Client: A methionine sits on a helix at the site in question on my target, an SCP2 domain-containing protein from Actinomycetota. What should a minibinder offer this surface?

Target sequence: MTDARVAYVDAEPNGLAAMVGGLIEANLLRHPRRLQLLRPAVIDLVALDADVAVSLSFDRQQVRVANGIANGRADVRVTTDSLSLVELAGAPLRLGLPDVLHPEGRLVARKVLAREIRIEGLLRHPLKLSRVTRLLSVV

Starting binder: QEEIIEIIFDPFEKGLEKGSKKDVKFFLVAFKKFYKKNKGKLSPELKKKFERFLEILEEIREEEKARRQ

A model of the two together, with the target as the first chain:
Amino acid sequence: MTDARVAYVDAEPNGLAAMVGGLIEANLLRHPRRLQLLRPAVIDLVALDADVAVSLSFDRQQVRVANGIANGRADVRVTTDSLSLVELAGAPLRLGLPDVLHPEGRLVARKVLAREIRIEGLLRHPLKLSRVTRLLSVV
Amino acid sequence: QEEIIEIIFDPFEKGLEKGSKKDVKFFLVAFKKFYKKNKGKLSPELKKKFERFLEILEEIREEEKARRQ
């Protein structure tokens, strides 16, 4: 199967777009069952310390990665620092949530509770958040 | 820890091929903080690989800084 599952909207993807797109592509190759997680959703990721943002537009076939936040309202927006985004990608997950039985999962969970990782739309779209978190996780 | 570092290198290389200045800013900020926090957990080989990666990113940033002046 050689179908591209990640498409970049911009000719020059920013660093966050390149990382996120590459992670999803690699994760889908390593974990083909994650193709089931491709469901309609619009997710913004904002890295405040690096002054960069991306929008992820999912459908059942692919994800489109765009520089900047979505033009319309995203279903979920994660706003945090760049280190926290890397930590989230490496954190062990349980049901798409940080696994607090591990130190890395506890760290991410603590940051969410302390609002160091801000998640708009968490209560309205928990399944969309869960799916994108699992698509981004290297674990 | 090795898996995270290896996976991160691919997106960086793709960004460099496209000539994007913003790839350097995100990667440098993220990886400096990550290395500082996790340095003691990395093997000597991974430390060297990570340090070379950070050196390359710093060189690119210095080139970008010089270009703007």

Consultant: Every structure and outcome here is a prediction, with no measured affinity behind it. Each variant carries swaps in the binder and is compared with the parent, the leading design at that point.

Client: Ile7, in the binder's first helix, touches target Val138. True or false: Ile7 to Met would impair recognition?

Consultant: False; predicted recognition holds steady, and the parent stays. Met keeps that contact and reaches target Arg30, to no evident benefit.

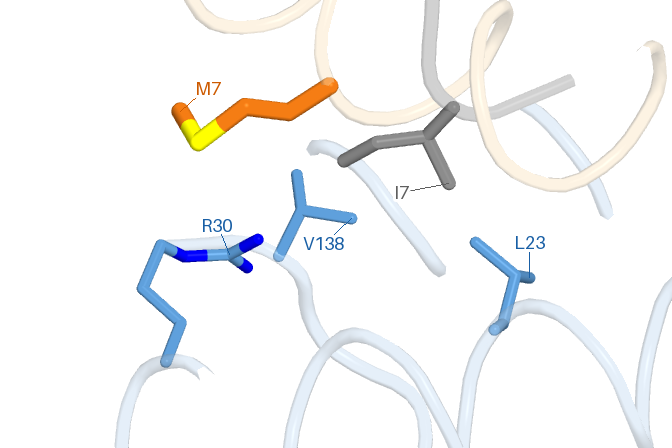
Ile7 to Met, with the old side chain gray, the new one orange, and target Leu23, Arg30 and Val138 blue. In every panel, a dashed line is a polar contact in that particular model; a bond that most other predictions lack is treated as absent in the text.

Client: Loop residue Asp23 grazes target Asn14 and Gly15. In the second helix, Phe26 nestles among target Gly15, Leu16, Met19, Ala47, Ala50, Val52 and Ser82, while Phe27 meets target Gly15 and Met19. Does binding drop with Asp23 to Asn, Phe26 to Tyr and Phe27 to Tyr?

Consultant: Yes, predicted binding drops, and no reliable pose emerges. A hydroxyl may suit Phe26's largely nonpolar pocket poorly, but no single swap can be blamed.

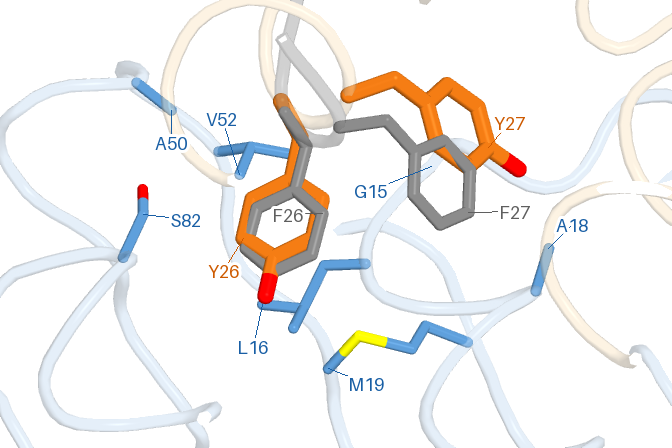
Phe26 to Tyr and Phe27 to Tyr near target Gly15, Leu16 and Met19.

Client: Lys33 forms a salt bridge with target Asp49 and touches target Leu83. Is Lys33 to His a stronger or weaker binder?

Consultant: Weaker, by prediction, with its placement uncertain. Histidine is shorter and mostly neutral, so it probably cannot sustain the bridge.

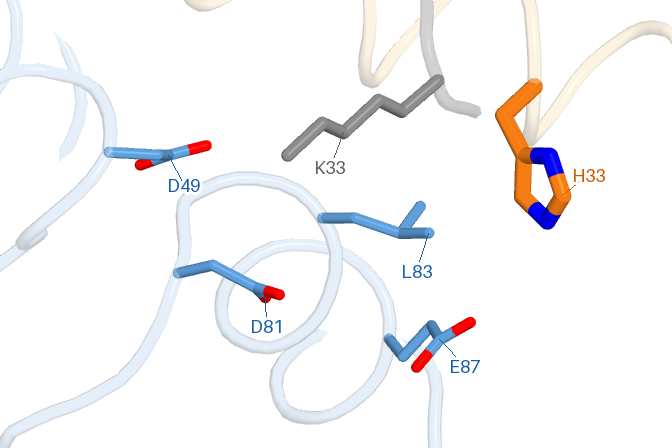
Lys33 to His near target Asp49 and Leu83.

Client: Back to Ile7, against target Val138: does Ile7 to Thr hold the target more firmly?

Consultant: No, just as firmly in the model, so it is not kept. Thr still touches target Val138, suggesting a tolerant position.

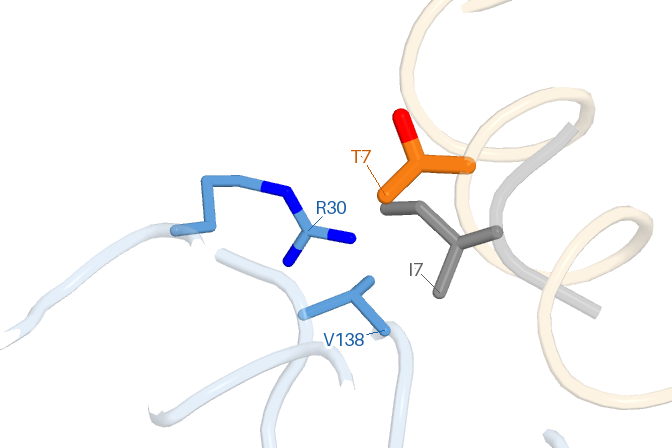
Ile7 to Thr near target Arg30 and Val138, with the old binder overlaid on the new pose.

Client: Ile4 contacts target Gly90, Pro11 brushes target Gly22, and Phe26 fills its pocket. What happens with Ile4 to Leu, Pro11 to Phe and Phe26 to Glu?

Consultant: Binding is expected to fall, and there is no dependable pose. Burying a charge in that pocket is a plausible cause, though the swaps are not separated.

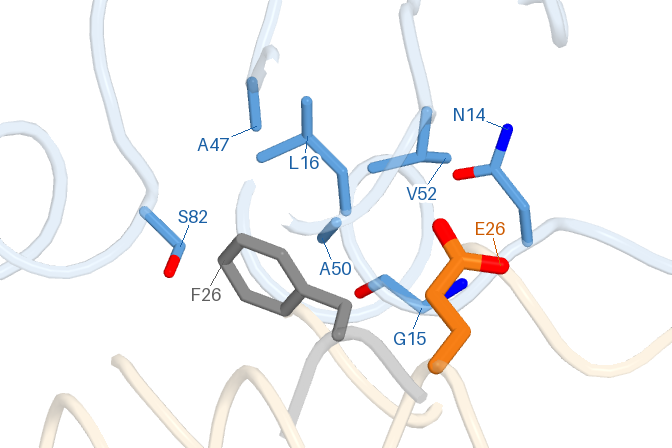
Phe26 to Glu, overlaid on the earlier pose, near target Leu16, Ala47 and Val52.

Client: Val29 rests against target Asp49. Val29 to Leu would impair recognition: true?

Consultant: Not true; computed recognition is about level, and the parent stands. Leu also reaches target Ala50, but the extra contact apparently adds little.

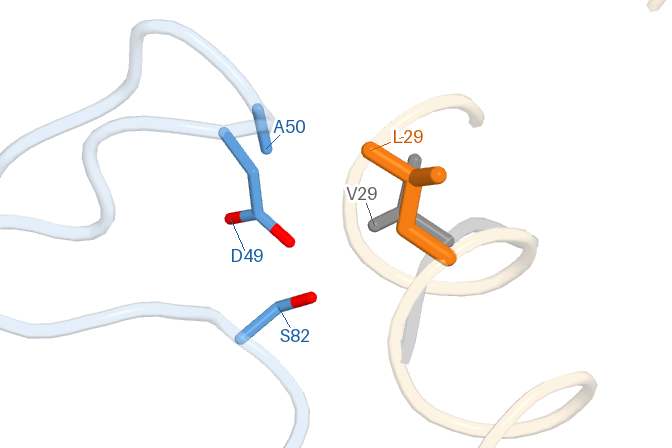
Val29 to Leu near target Asp49 and Ala50.

Client: Phe34 lies against target Leu83 and Val86. Does binding go down after Phe34 to His?

Consultant: Yes, it is predicted to go down, with no trustworthy pose. Those aliphatic side chains probably prefer a hydrophobic ring to a smaller, polar one.

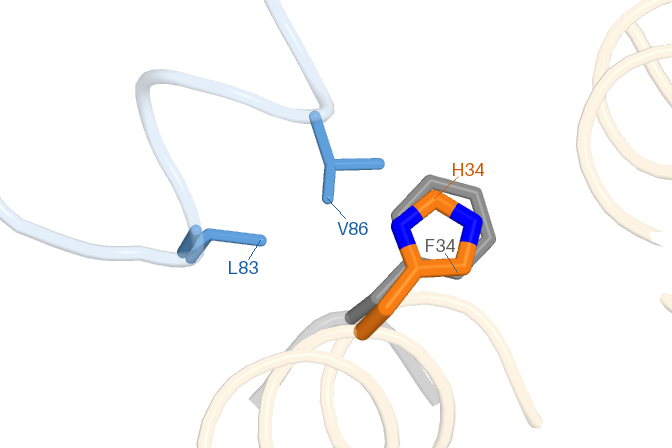
Phe34 to His beside target Leu83 and Val86.

Client: Pro11 only skims target Gly22. Which describes Pro11 to Ile, stronger or weaker?

Consultant: Far stronger, as predicted, and it becomes the parent. Ile11 settles against target Met19 and Leu23. It likely both covers hydrophobic surface and steadies the first helix, since proline lacks the backbone hydrogen a helix uses for bonding.

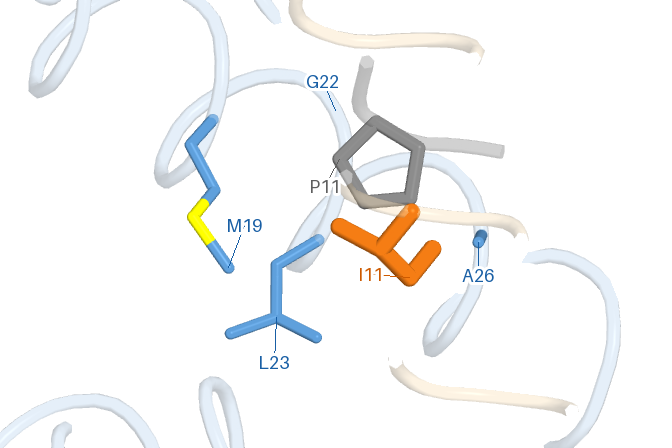
Pro11 to Ile near target Met19 and Leu23, with the old binder overlaid on the new pose.

Client: Lys18 touches target Tyr8, Gly19 grazes target Pro13 and Ala18, and Phe27 now meets target Gly15. Do Lys18 to Arg, Gly19 to Ala and Phe27 to Leu give a firmer hold?

Consultant: Yes, the modelled hold is firmer, and all three carry forward. Arg18 adds target Ala18, Leu27 adds target Met19, and binder Ala19 makes only glancing contacts. Closer packing may explain it, but the credit belongs to the set.

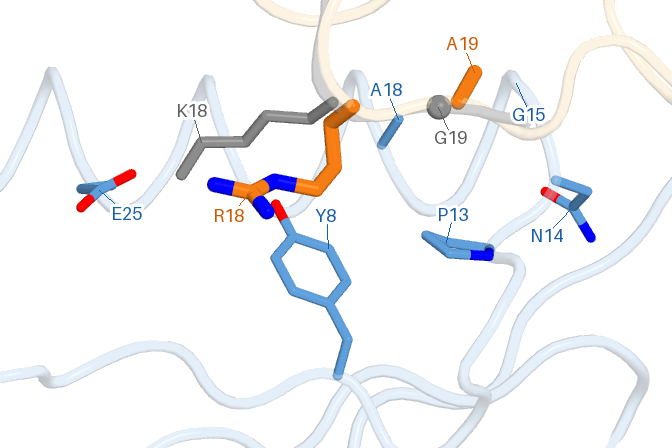
Lys18 to Arg and Gly19 to Ala near target Tyr8, Pro13 and Ala18.

Client: Ile11 sits on target Met19 and Leu23. What happens with Ile11 to Pro?

Consultant: Predicted binding falls sharply, so Ile stays. Proline still touches both residues, so contacts alone explain little; a disturbed helix is the likelier reason.

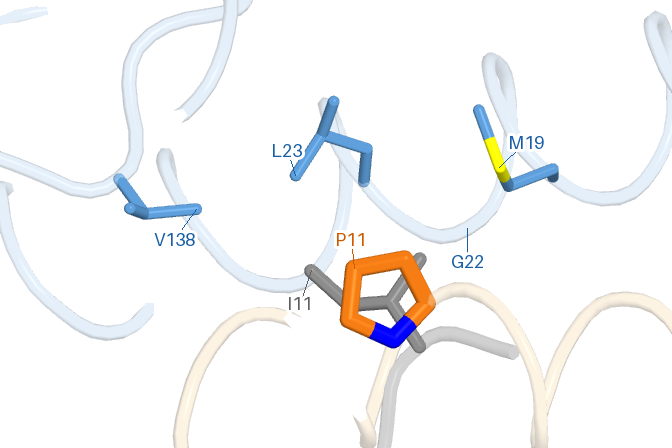
Ile11 to Pro beside target Met19 and Leu23.

Client: Ile8 contacts target Val86 and Val138. Is it true that Ile8 to Thr would impair recognition?

Consultant: True, and the predicted loss is large. Thr hardly reaches target Val86 and loses the other valine, probably being too small and polar to span them.

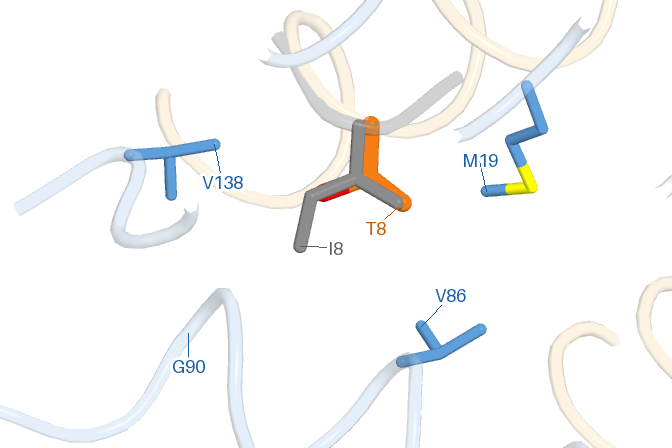
Ile8 to Thr near target Val86 and Val138.

Client: Gln1 hydrogen-bonds to target Glu104. Ser20 touches target Glu12 and shares a backbone hydrogen bond with target Pro13. Val29 now just brushes target Asp49 and Ser82. Does binding decline with Gln1 to Ser, Ser20 to Ala and Val29 to Ile?

Consultant: No, it is predicted to stay level, and none is adopted. Ser1 loses the hydrogen bond, Ala20 retains both interactions, and Ile29 meets target Asp49 and Ala50. These changes may be minor or may cancel.

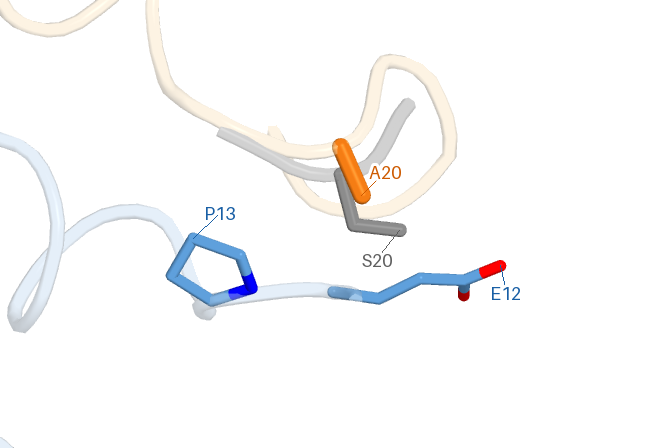
Ser20 to Ala beside target Glu12 and Pro13.

Client: Phe12 touches target Met19 and Val86. Does Phe12 to Met make a stronger binder or a weaker one?

Consultant: A weaker one, in the prediction. Met12 keeps target Met19 but loses the valine, suggesting the ring's breadth matters.

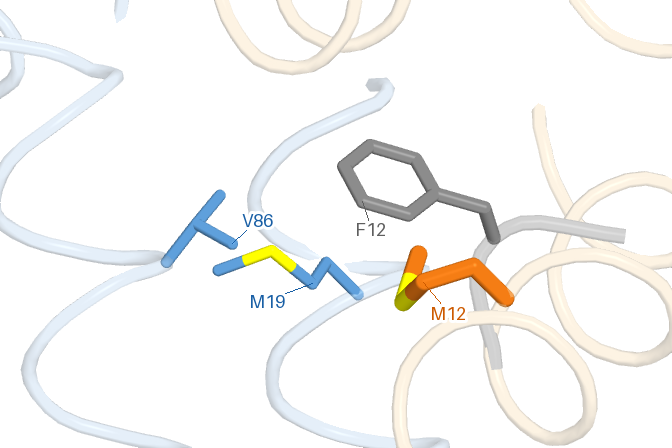
Phe12 to Met near target Met19 and Val86.

Client: Ala30 sits against target Ser82. Does Ala30 to Gly bind more firmly?

Consultant: No, less firmly, as computed. Gly scarcely reaches the serine; losing the methyl probably costs both packing and helix stability.

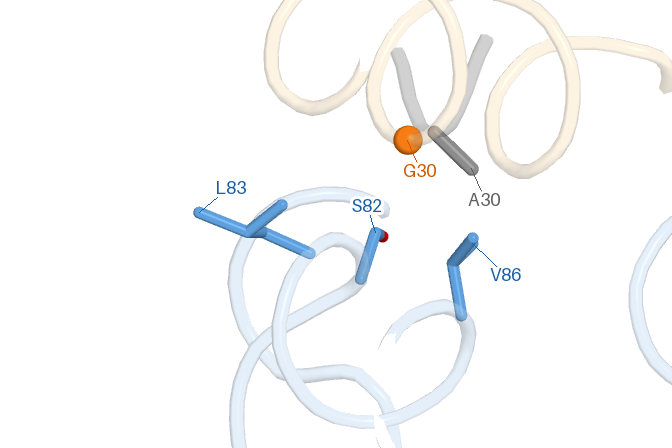
Ala30 to Gly near target Ser82, Leu83 and Val86.

Client: Returning to Phe12, on target Met19 and Val86, what happens with Phe12 to Leu?

Consultant: Binding is expected to weaken. Leu also retains target Met19 and loses target Val86, so hydrophobicity alone seems insufficient.

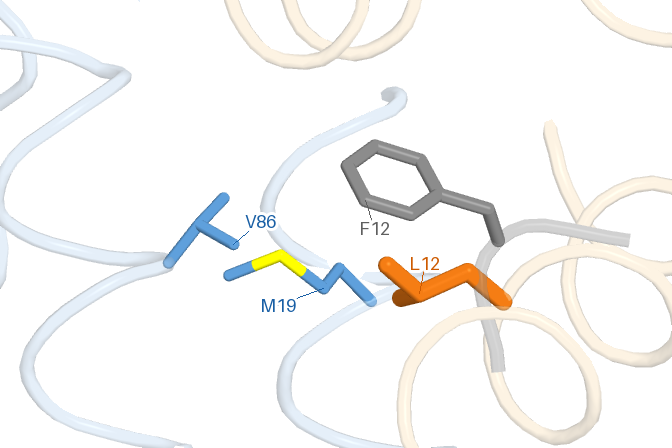
Phe12 to Leu near target Met19 and Val86.

Client: The binder's Gly15 lightly touches target Ala18 and Met19. True or false: Gly15 to Ala would impair recognition?

Consultant: False; predicted recognition improves, and the swap is kept. Ala15 rests against both residues, and binder Ile11 gains target Ala26. The methyl probably fills a small gap while stabilizing the helix.

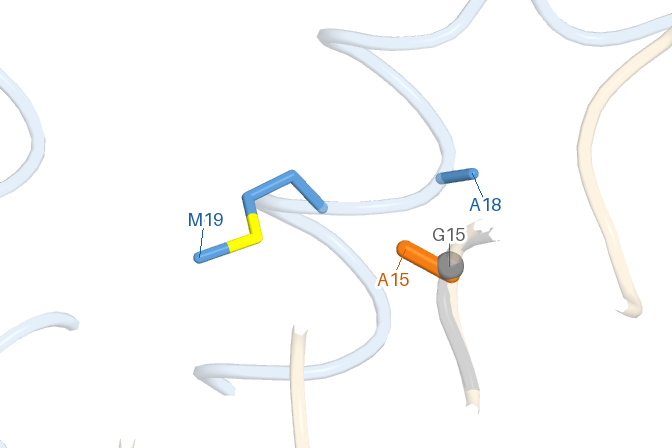
Gly15 to Ala beside target Ala18 and Met19.

Client: Which design comes out best overall?

Consultant: That latest variant, predicted to bind far better than the start. It carries Pro11 to Ile, Gly15 to Ala, Lys18 to Arg, Gly19 to Ala and Phe27 to Leu.

Final binder: QEEIIEIIFDIFEKALERASKKDVKFLLVAFKKFYKKNKGKLSPELKKKFERFLEILEEIREEEKARRQ

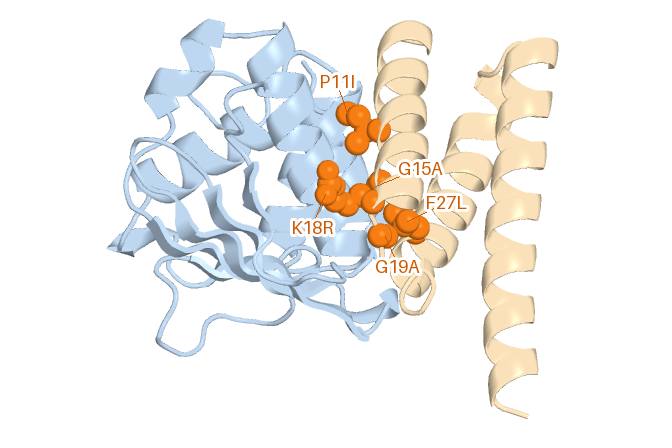
The final complex, with the target pale blue, the binder pale orange, and side chains changed from the start as orange spheres.

Client: So what does this target want from a binder?

Consultant: The predictions favor two helices laying hydrophobic side chains around target Met19 and Val86. On the binder's first helix, that means isoleucine at 8 and 11, phenylalanine at 12 and alanine at 15. On the second, they favor Phe26 in its pocket, Ala30 and Phe34, with Lys33 pairing with target Asp49. Binder Lys37 also pairs with target Glu87, though no variant tests it, and Arg18, Ala19 and Leu27 are supported only as a group.

Binder positions 7 and 29 tolerate the swaps tried. The predictions argue against proline at 11, glycine at 15 or 30, smaller polar residues at 8 or 34, and losing the ring at 12 or the charge at 33. Added polarity at 26 also looks risky, although that evidence comes only from combined swaps.